# A nanobody on the C-terminal helix of a thioredoxin-like protein

The surface this nanobody covers is mainly a helix near the target's C-terminus, with a neighbouring strand and part of a second helix. The target is a thioredoxin-like fold domain-containing protein from unclassified Chloroflexota. Every structure and verdict on binding here is computed, and none is measured.

Target sequence: MKIKVLGTGCYNCIKLEALLAELLGELKLKATVERVDDPVAIERYMAGELPGLVIDEVLVCESRLPGREELKSWLIQAQAIPMKQSA

Starting nanobody: QVQLVETGGGLVQPGGSLKLSCAASGSSFSLYGFGWYRQAPGKQRELVATMTAIGITYSEDSVKGRFTISRDNAKNTVYLQMNSLKPEDTAVYYCNAISARHLSNSYWGQGTQVTVSS

Predicted starting complex, target first:
Amino acid sequence: MKIKVLGTGCYNCIKLEALLAELLGELKLKATVERVDDPVAIERYMAGELPGLVIDEVLVCESRLPGREELKSWLIQAQAIPMKQSA
Amino acid sequence: QVQLVETGGGLVQPGGSLKLSCAASGSSFSLYGFGWYRQAPGKQRELVATMTAIGITYSEDSVKGRFTISRDNAKNTVYLQMNSLKPEDTAVYYCNAISARHLSNSYWGQGTQVTVSS
């Protein structure tokens, strides 16, 4: 599972990263979390406001901080996202 | 679009069992993950158990070993088997459906009441 937090290190971006770390530990999920702050890279995924959340190349959320139970459900359910072949 | 209807709630004594059903209507039942949530009066809605579209399950520690989520694709139905029920399990139980392609879009049933009391 590859997670990308789309943002420039704003308050909500930092909160999202902290919540991800807590939940991944609680759920015992193997994942990488990467911050993406390059505007060109961000535009590949979203057009809305920061922060954005991408899980395995699927844009899940933009323009808000998700709730804890909401994010927990997304992390569990994202295990069903088909794996893409790496280039 | 998915529509969800929960059934099987009721009054049961402590130590008893209930089996909740969540009947799903709409296309592509097998592409959805499902979850059971509960909300007691004055409390926040909390996750109870989930099953992904590929069959991975998760249960909260408070119900682990007592509650089992399952699905029957032929009947388009998700179940929650609840054993060794305690008074603290008293809540309205909700079924939730979510697709891995649209995780931010989920569908909810209207809920079914479970009451555990002597």

Numbering is sequential along each chain and follows no antibody scheme. At the start, CDR2 lies over target I76, Q77, Q79 and A80, while CDR3 reaches from that helix to V60 on the strand. The framework adds polar contacts with target E69, K72 and S73. Each candidate is made from, and compared with, the best design so far, called the parent sequence.

## The loops around the helix

The first candidate is Y58R+L103Y. In the parent sequence, Y58 of CDR2 rests on target L27 and I76, and L103 of CDR3 sits among target V60, W74, Q77 and A78. This is a far poorer predicted binder, with no reliable placement on the target. Either mutation could spoil a hydrophobic fit, one by charge and the other by bulk.

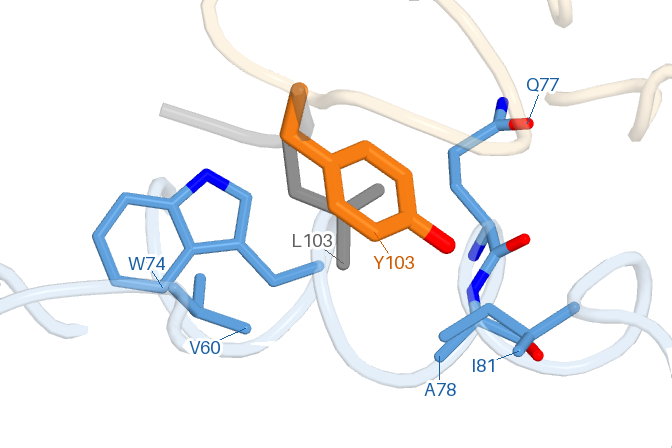
L103Y is overlaid on the parent's pose near target V60, W74, Q77, A78 and I81, with the old side chain gray, the new one orange and the target blue. Dashes in these pictures mark polar contacts in a single prediction; only those that persist from model to model count as bonds in the text.

G33T+R101M changes a CDR1 glycine that grazes target Q77 and a CDR3 arginine that grazes target V58. It too is a much poorer predicted binder. No convincing complex forms, and such slight original contacts do not explain why.

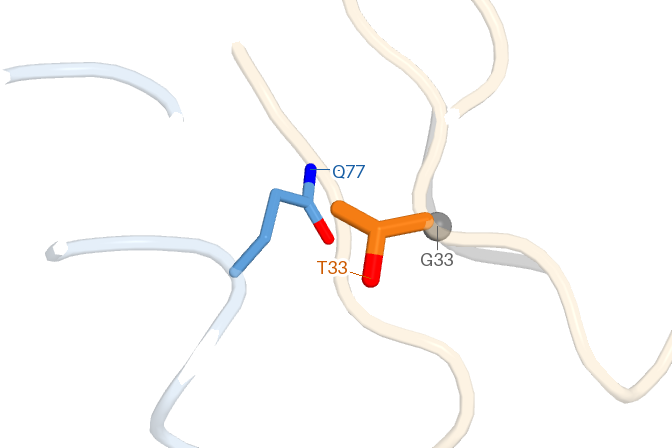
G33T is overlaid on the parent's pose beside target Q77.

T50I replaces a CDR2 threonine that only just reaches target I76 and Q77. The result is a better predicted binder and becomes the parent sequence. I50 lies against target S73, I76 and Q77, so the larger, nonpolar side chain probably fills a gap over the helix.

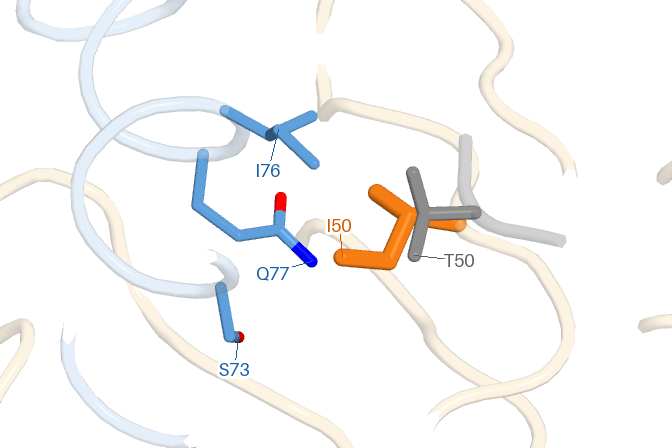
T50I is shown with target S73, I76 and Q77.

In I56F+Y58I, the original isoleucine touches target Q79, and the tyrosine spans target L27, K72 and I76. The pair makes a far poorer predicted binder, without a dependable pose. Losing the tyrosine's reach is a plausible cause, although the new phenylalanine may contribute.

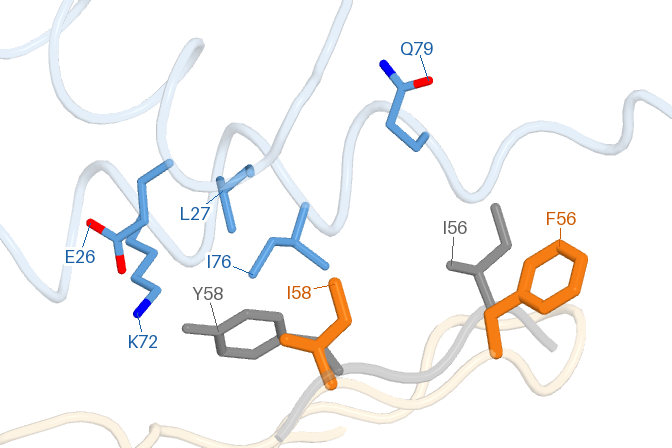
I56F+Y58I is shown with target E26, L27, K72, I76 and Q79.

T52V swaps a hydroxyl for a methyl on a CDR2 residue touching target I76. As a predicted binder it is about level with the parent sequence, which stays. V52 also meets target Q77, Q79 and A80, while binder S104 loses its packing against target V60, so more local contact need not improve the whole.

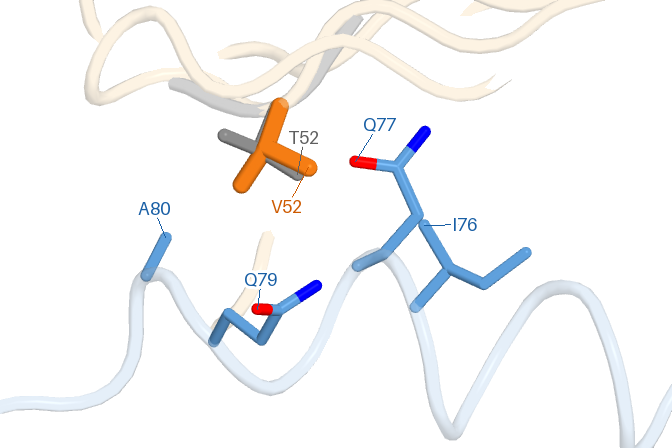
T52V is shown with target I76, Q77, Q79 and A80.

## CDR3 between helix and strand

I98V+R101W alters two loosely engaged residues, I98 near target S73 and Q77, and R101 near target V58. This candidate is a better predicted binder, and both mutations carry forward. V98 settles against target Q77 and W101 against P82, though framework Y37 loses its hydrogen bond to target S73. Improved packing probably outweighs that loss, but neither mutation can be credited alone.

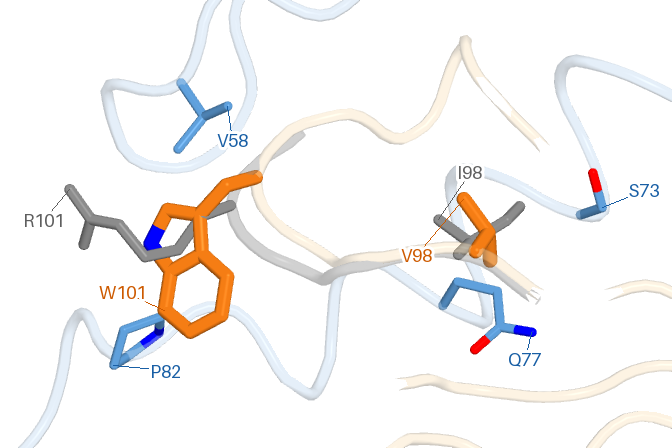
I98V+R101W is shown with target V58, S73, Q77 and P82.

Next comes L103N+S104I. The leucine occupies the patch around target V60 and W74, and the serine touches W74 and hydrogen-bonds to the V60 backbone. The candidate is a far poorer predicted binder and cannot be placed with confidence. Putting a polar group on a hydrophobic patch and removing the bonding hydroxyl could each be costly.

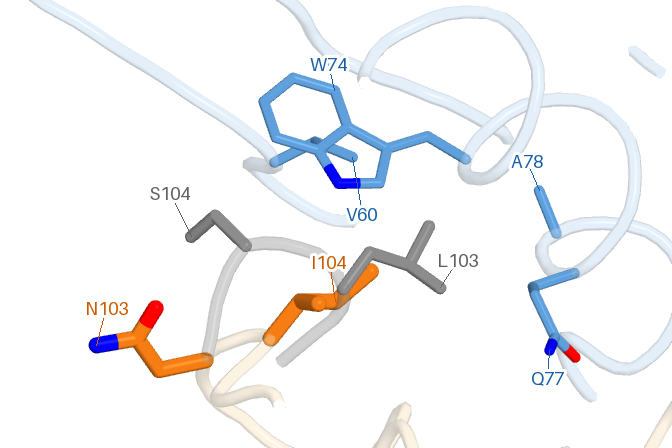
L103N+S104I is overlaid on the parent's pose near target V60, W74, Q77 and A78.

A100P changes an alanine lying on target A80 and I81. It gives a better predicted binder and is kept. Proline has the same partners, but binder W101 now hydrogen-bonds to the target I81 backbone instead of resting on P82, and binder A53 and I54 reach target M83. Proline may hold CDR3 in a shape that suits the tail beyond the helix.

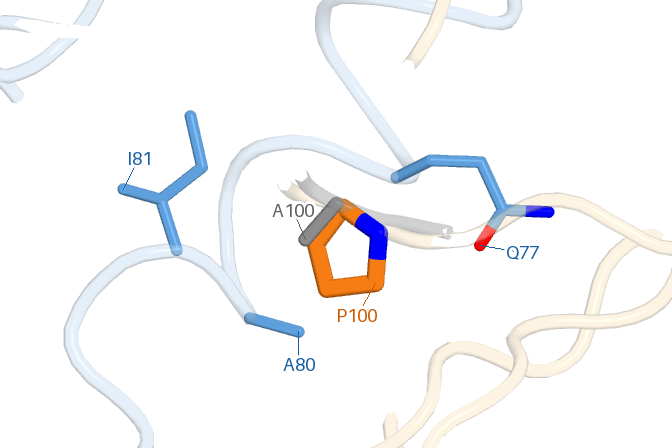
A100P is shown with target Q77, A80 and I81.

## The helix face and its margins

I50T+I56E alters the isoleucine over target S73, I76 and Q77, and the one on target Q79. The outcome is a much poorer predicted binder. Both new side chains merely skim the helix, although binder Y37 regains its bond to target S73. Lost nonpolar packing is the likely cost, consistent with the earlier result at position 50.

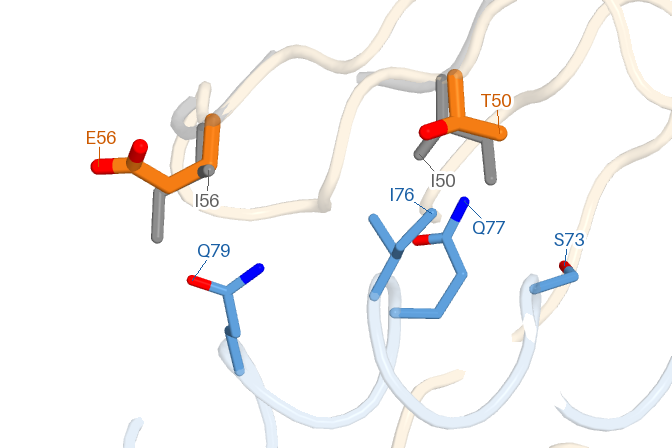
I50T+I56E is shown with target S73, I76, Q77 and Q79.

L31R replaces a CDR1 leucine that brushes target M83 and S86. It is neither a better nor a poorer predicted binder, and is not retained. The arginine finds no stable partner, so little seems to be lost or gained.

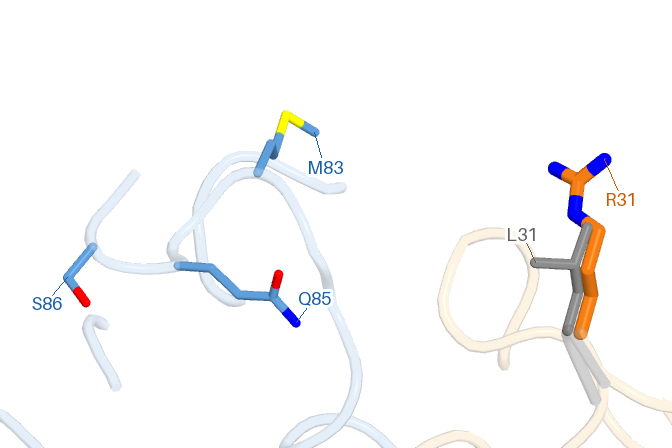
L31R is shown with target M83, Q85 and S86.

G35Y+V98E changes two residues facing target Q77, the glycine marginally and the valine closely. This is a far poorer predicted binder, for which no trustworthy pose emerges. A large ring may not fit here, and a carboxylate may be costly to bury.

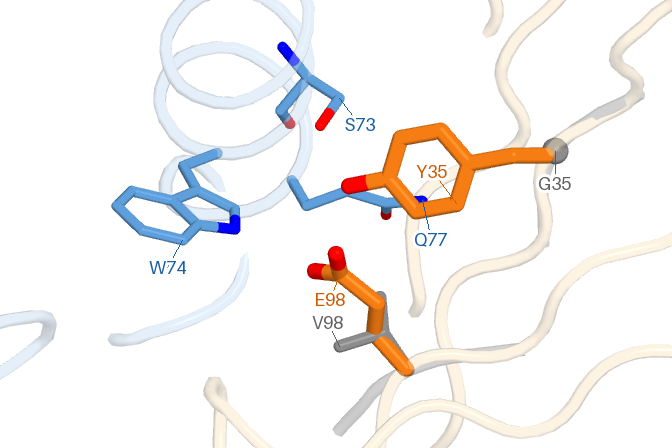
G35Y+V98E is overlaid on the parent's pose near target S73, W74 and Q77.

S99H affects a CDR3 serine with no persistent target contact. It yields a comparable predicted binder, and the parent sequence stands. The histidine is equally unengaged, which may explain the tolerance, even though binder A53 and W101 lose touch with target M83.

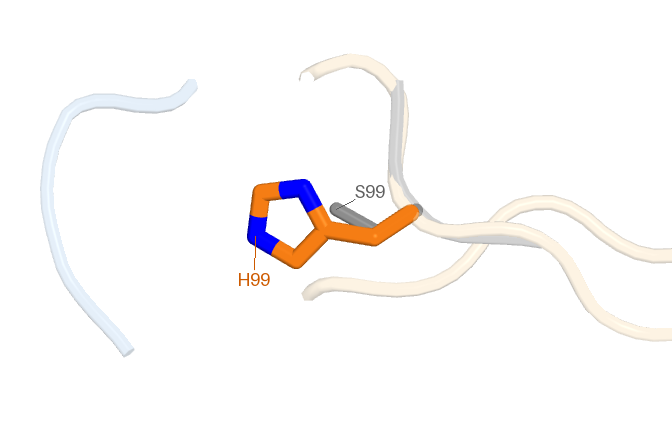
S99H is shown with no target residue close enough to draw.

I56L exchanges the isoleucine on target Q79 for its isomer. The predicted binder is about as good as before, so I56 stays. Leucine keeps the Q79 contact, and binder L31 picks up target Q85. Either aliphatic shape apparently serves at position 56.

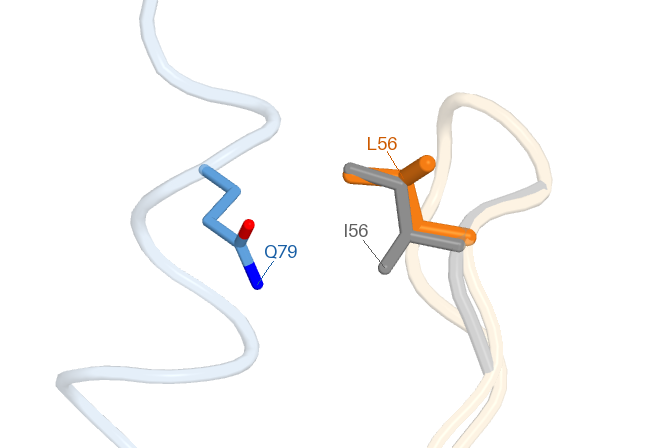
I56L is shown with target Q79.

## The tail and the flanks of the helix

L31R+M51I combines mutations at the leucine near target M83 and S86 and at a CDR2 methionine that scarcely meets target Q77. Together they make a better predicted binder, the new parent sequence. R31 now lies against target M83 and Q85, while I51 remains marginal. Since L31R alone made no difference, I51 may help position the loops, though it is never tested without R31.

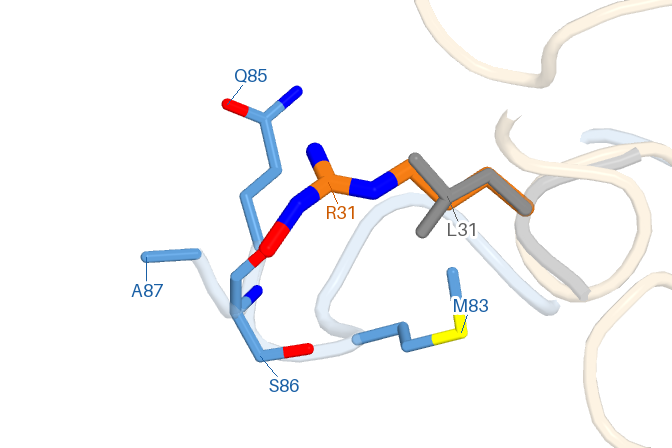
L31R is shown with target M83, Q85, S86 and A87.

I51L+P100F changes that marginal residue near target Q77 and the proline on target A80 and I81. This candidate is a poorer predicted binder. F100 keeps both partners and adds P82, but binder R31 loses target Q85, and binder A53 and I54 lose M83. That fits a shaping role for proline, although L51 may share the blame.

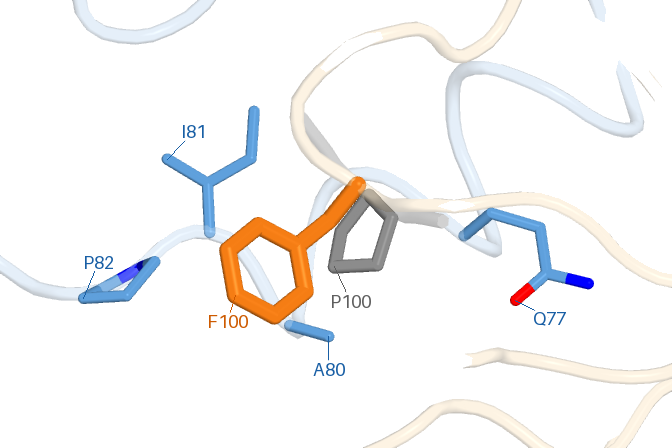
P100F is shown with target Q77, A80, I81 and P82.

L103I+S104K revisits the leucine among target V60, W74, Q77 and A78 and the serine bonded to the V60 backbone. A far poorer predicted binder results. I103 loses Q77 and the backbone hydrogen bond to W74, while K104 gives up the V60 bond and forms a salt bridge with target E62. The charge pair seemingly cannot replace the original close fit.

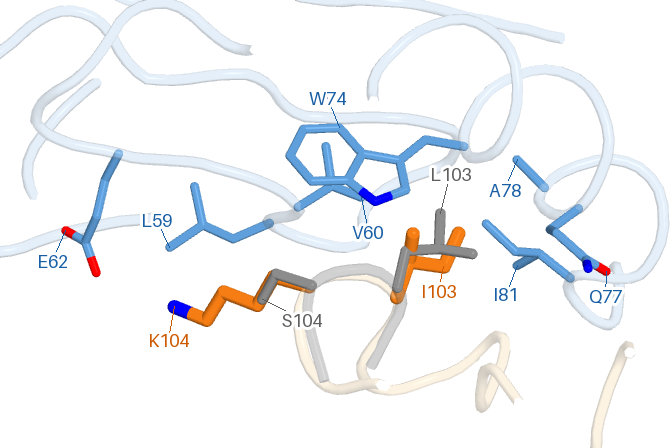
L103I+S104K is shown with target residues including V60, E62, W74, Q77 and A78.

W101F replaces the tryptophan that lies on target I81, M83 and Q85 and hydrogen-bonds to the I81 backbone. It is a poorer predicted binder. F101 rests only on target P82, and binder R31, A53 and I54 each lose a tail contact. Both the indole's breadth and its NH probably help hold the tail.

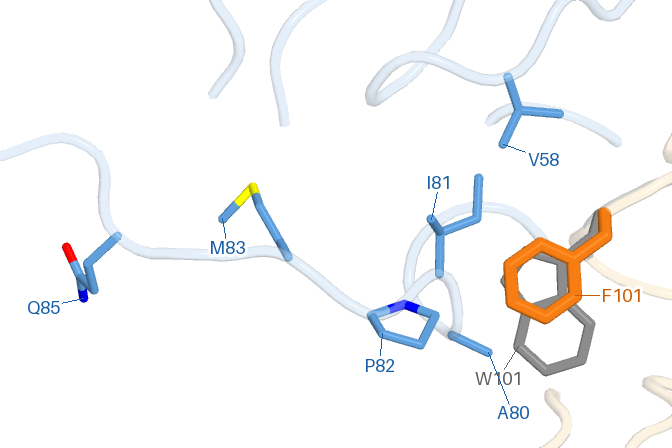
W101F is shown with target V58, A80, I81, P82, M83 and Q85.

Y58V changes the tyrosine that covers target L27, K72 and I76 and hydrogen-bonds to K72. This single mutation gives a far poorer predicted binder. Valine retains only I76, and is presumably too short to bridge the two helices.

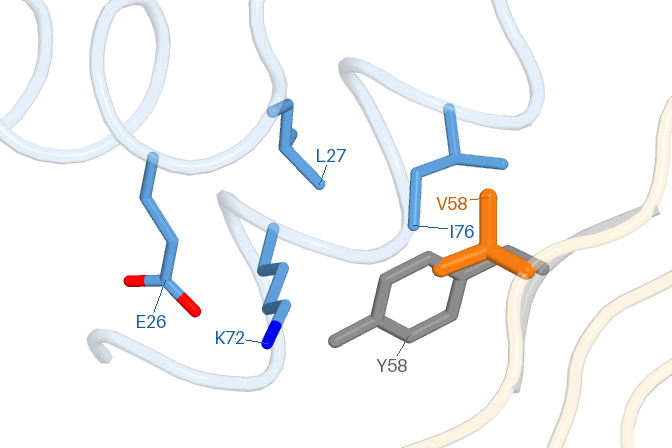
Y58V is shown with target E26, L27, K72 and I76.

## The interface as a whole

The best design carries L31R+T50I+M51I+I98V+A100P+R101W. It is a far better predicted binder than the starting nanobody, and its interface is modelled with confidence.

Final sequence: QVQLVETGGGLVQPGGSLKLSCAASGSSFSRYGFGWYRQAPGKQRELVAIITAIGITYSEDSVKGRFTISRDNAKNTVYLQMNSLKPEDTAVYYCNAVSPWHLSNSYWGQGTQVTVSS

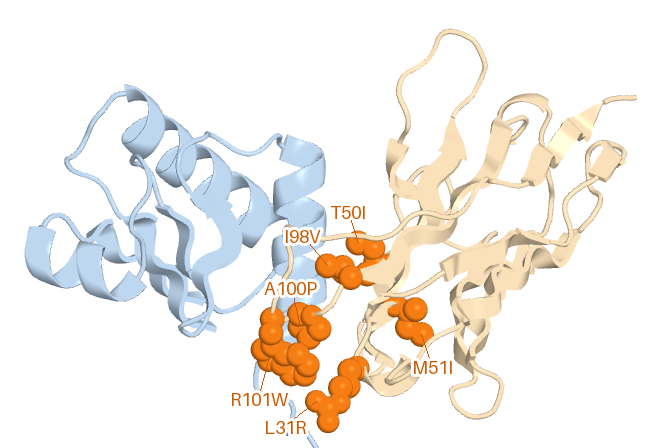
The final complex has the target in pale blue and the binder in pale orange, with side chains that differ from the start as orange spheres.

Along the target's helix, the predictions favor moderately sized nonpolar side chains on the binder: isoleucine at 50, isoleucine or leucine at 56, and valine at 98, though that valine's own contribution is not isolated. On one flank they favor the long aromatic Y58, bridging to target L27. On the other they favor L103 in the patch around target V60 and W74, with the small hydroxyl-bearing S104 bonding to the strand. For the tail, they favor proline at binder position 100, tryptophan at 101, and R31 together with I51.

The predictions disfavor shortening Y58 or shrinking W101. On the less direct evidence of paired mutations, they also argue against replacing L103 or S104, enlarging the glycines at 33 and 35, and placing glutamate against the helix at 56 or 98. Overall, they favor close nonpolar packing on this surface, supported by hydrogen bonds to the target's backbone.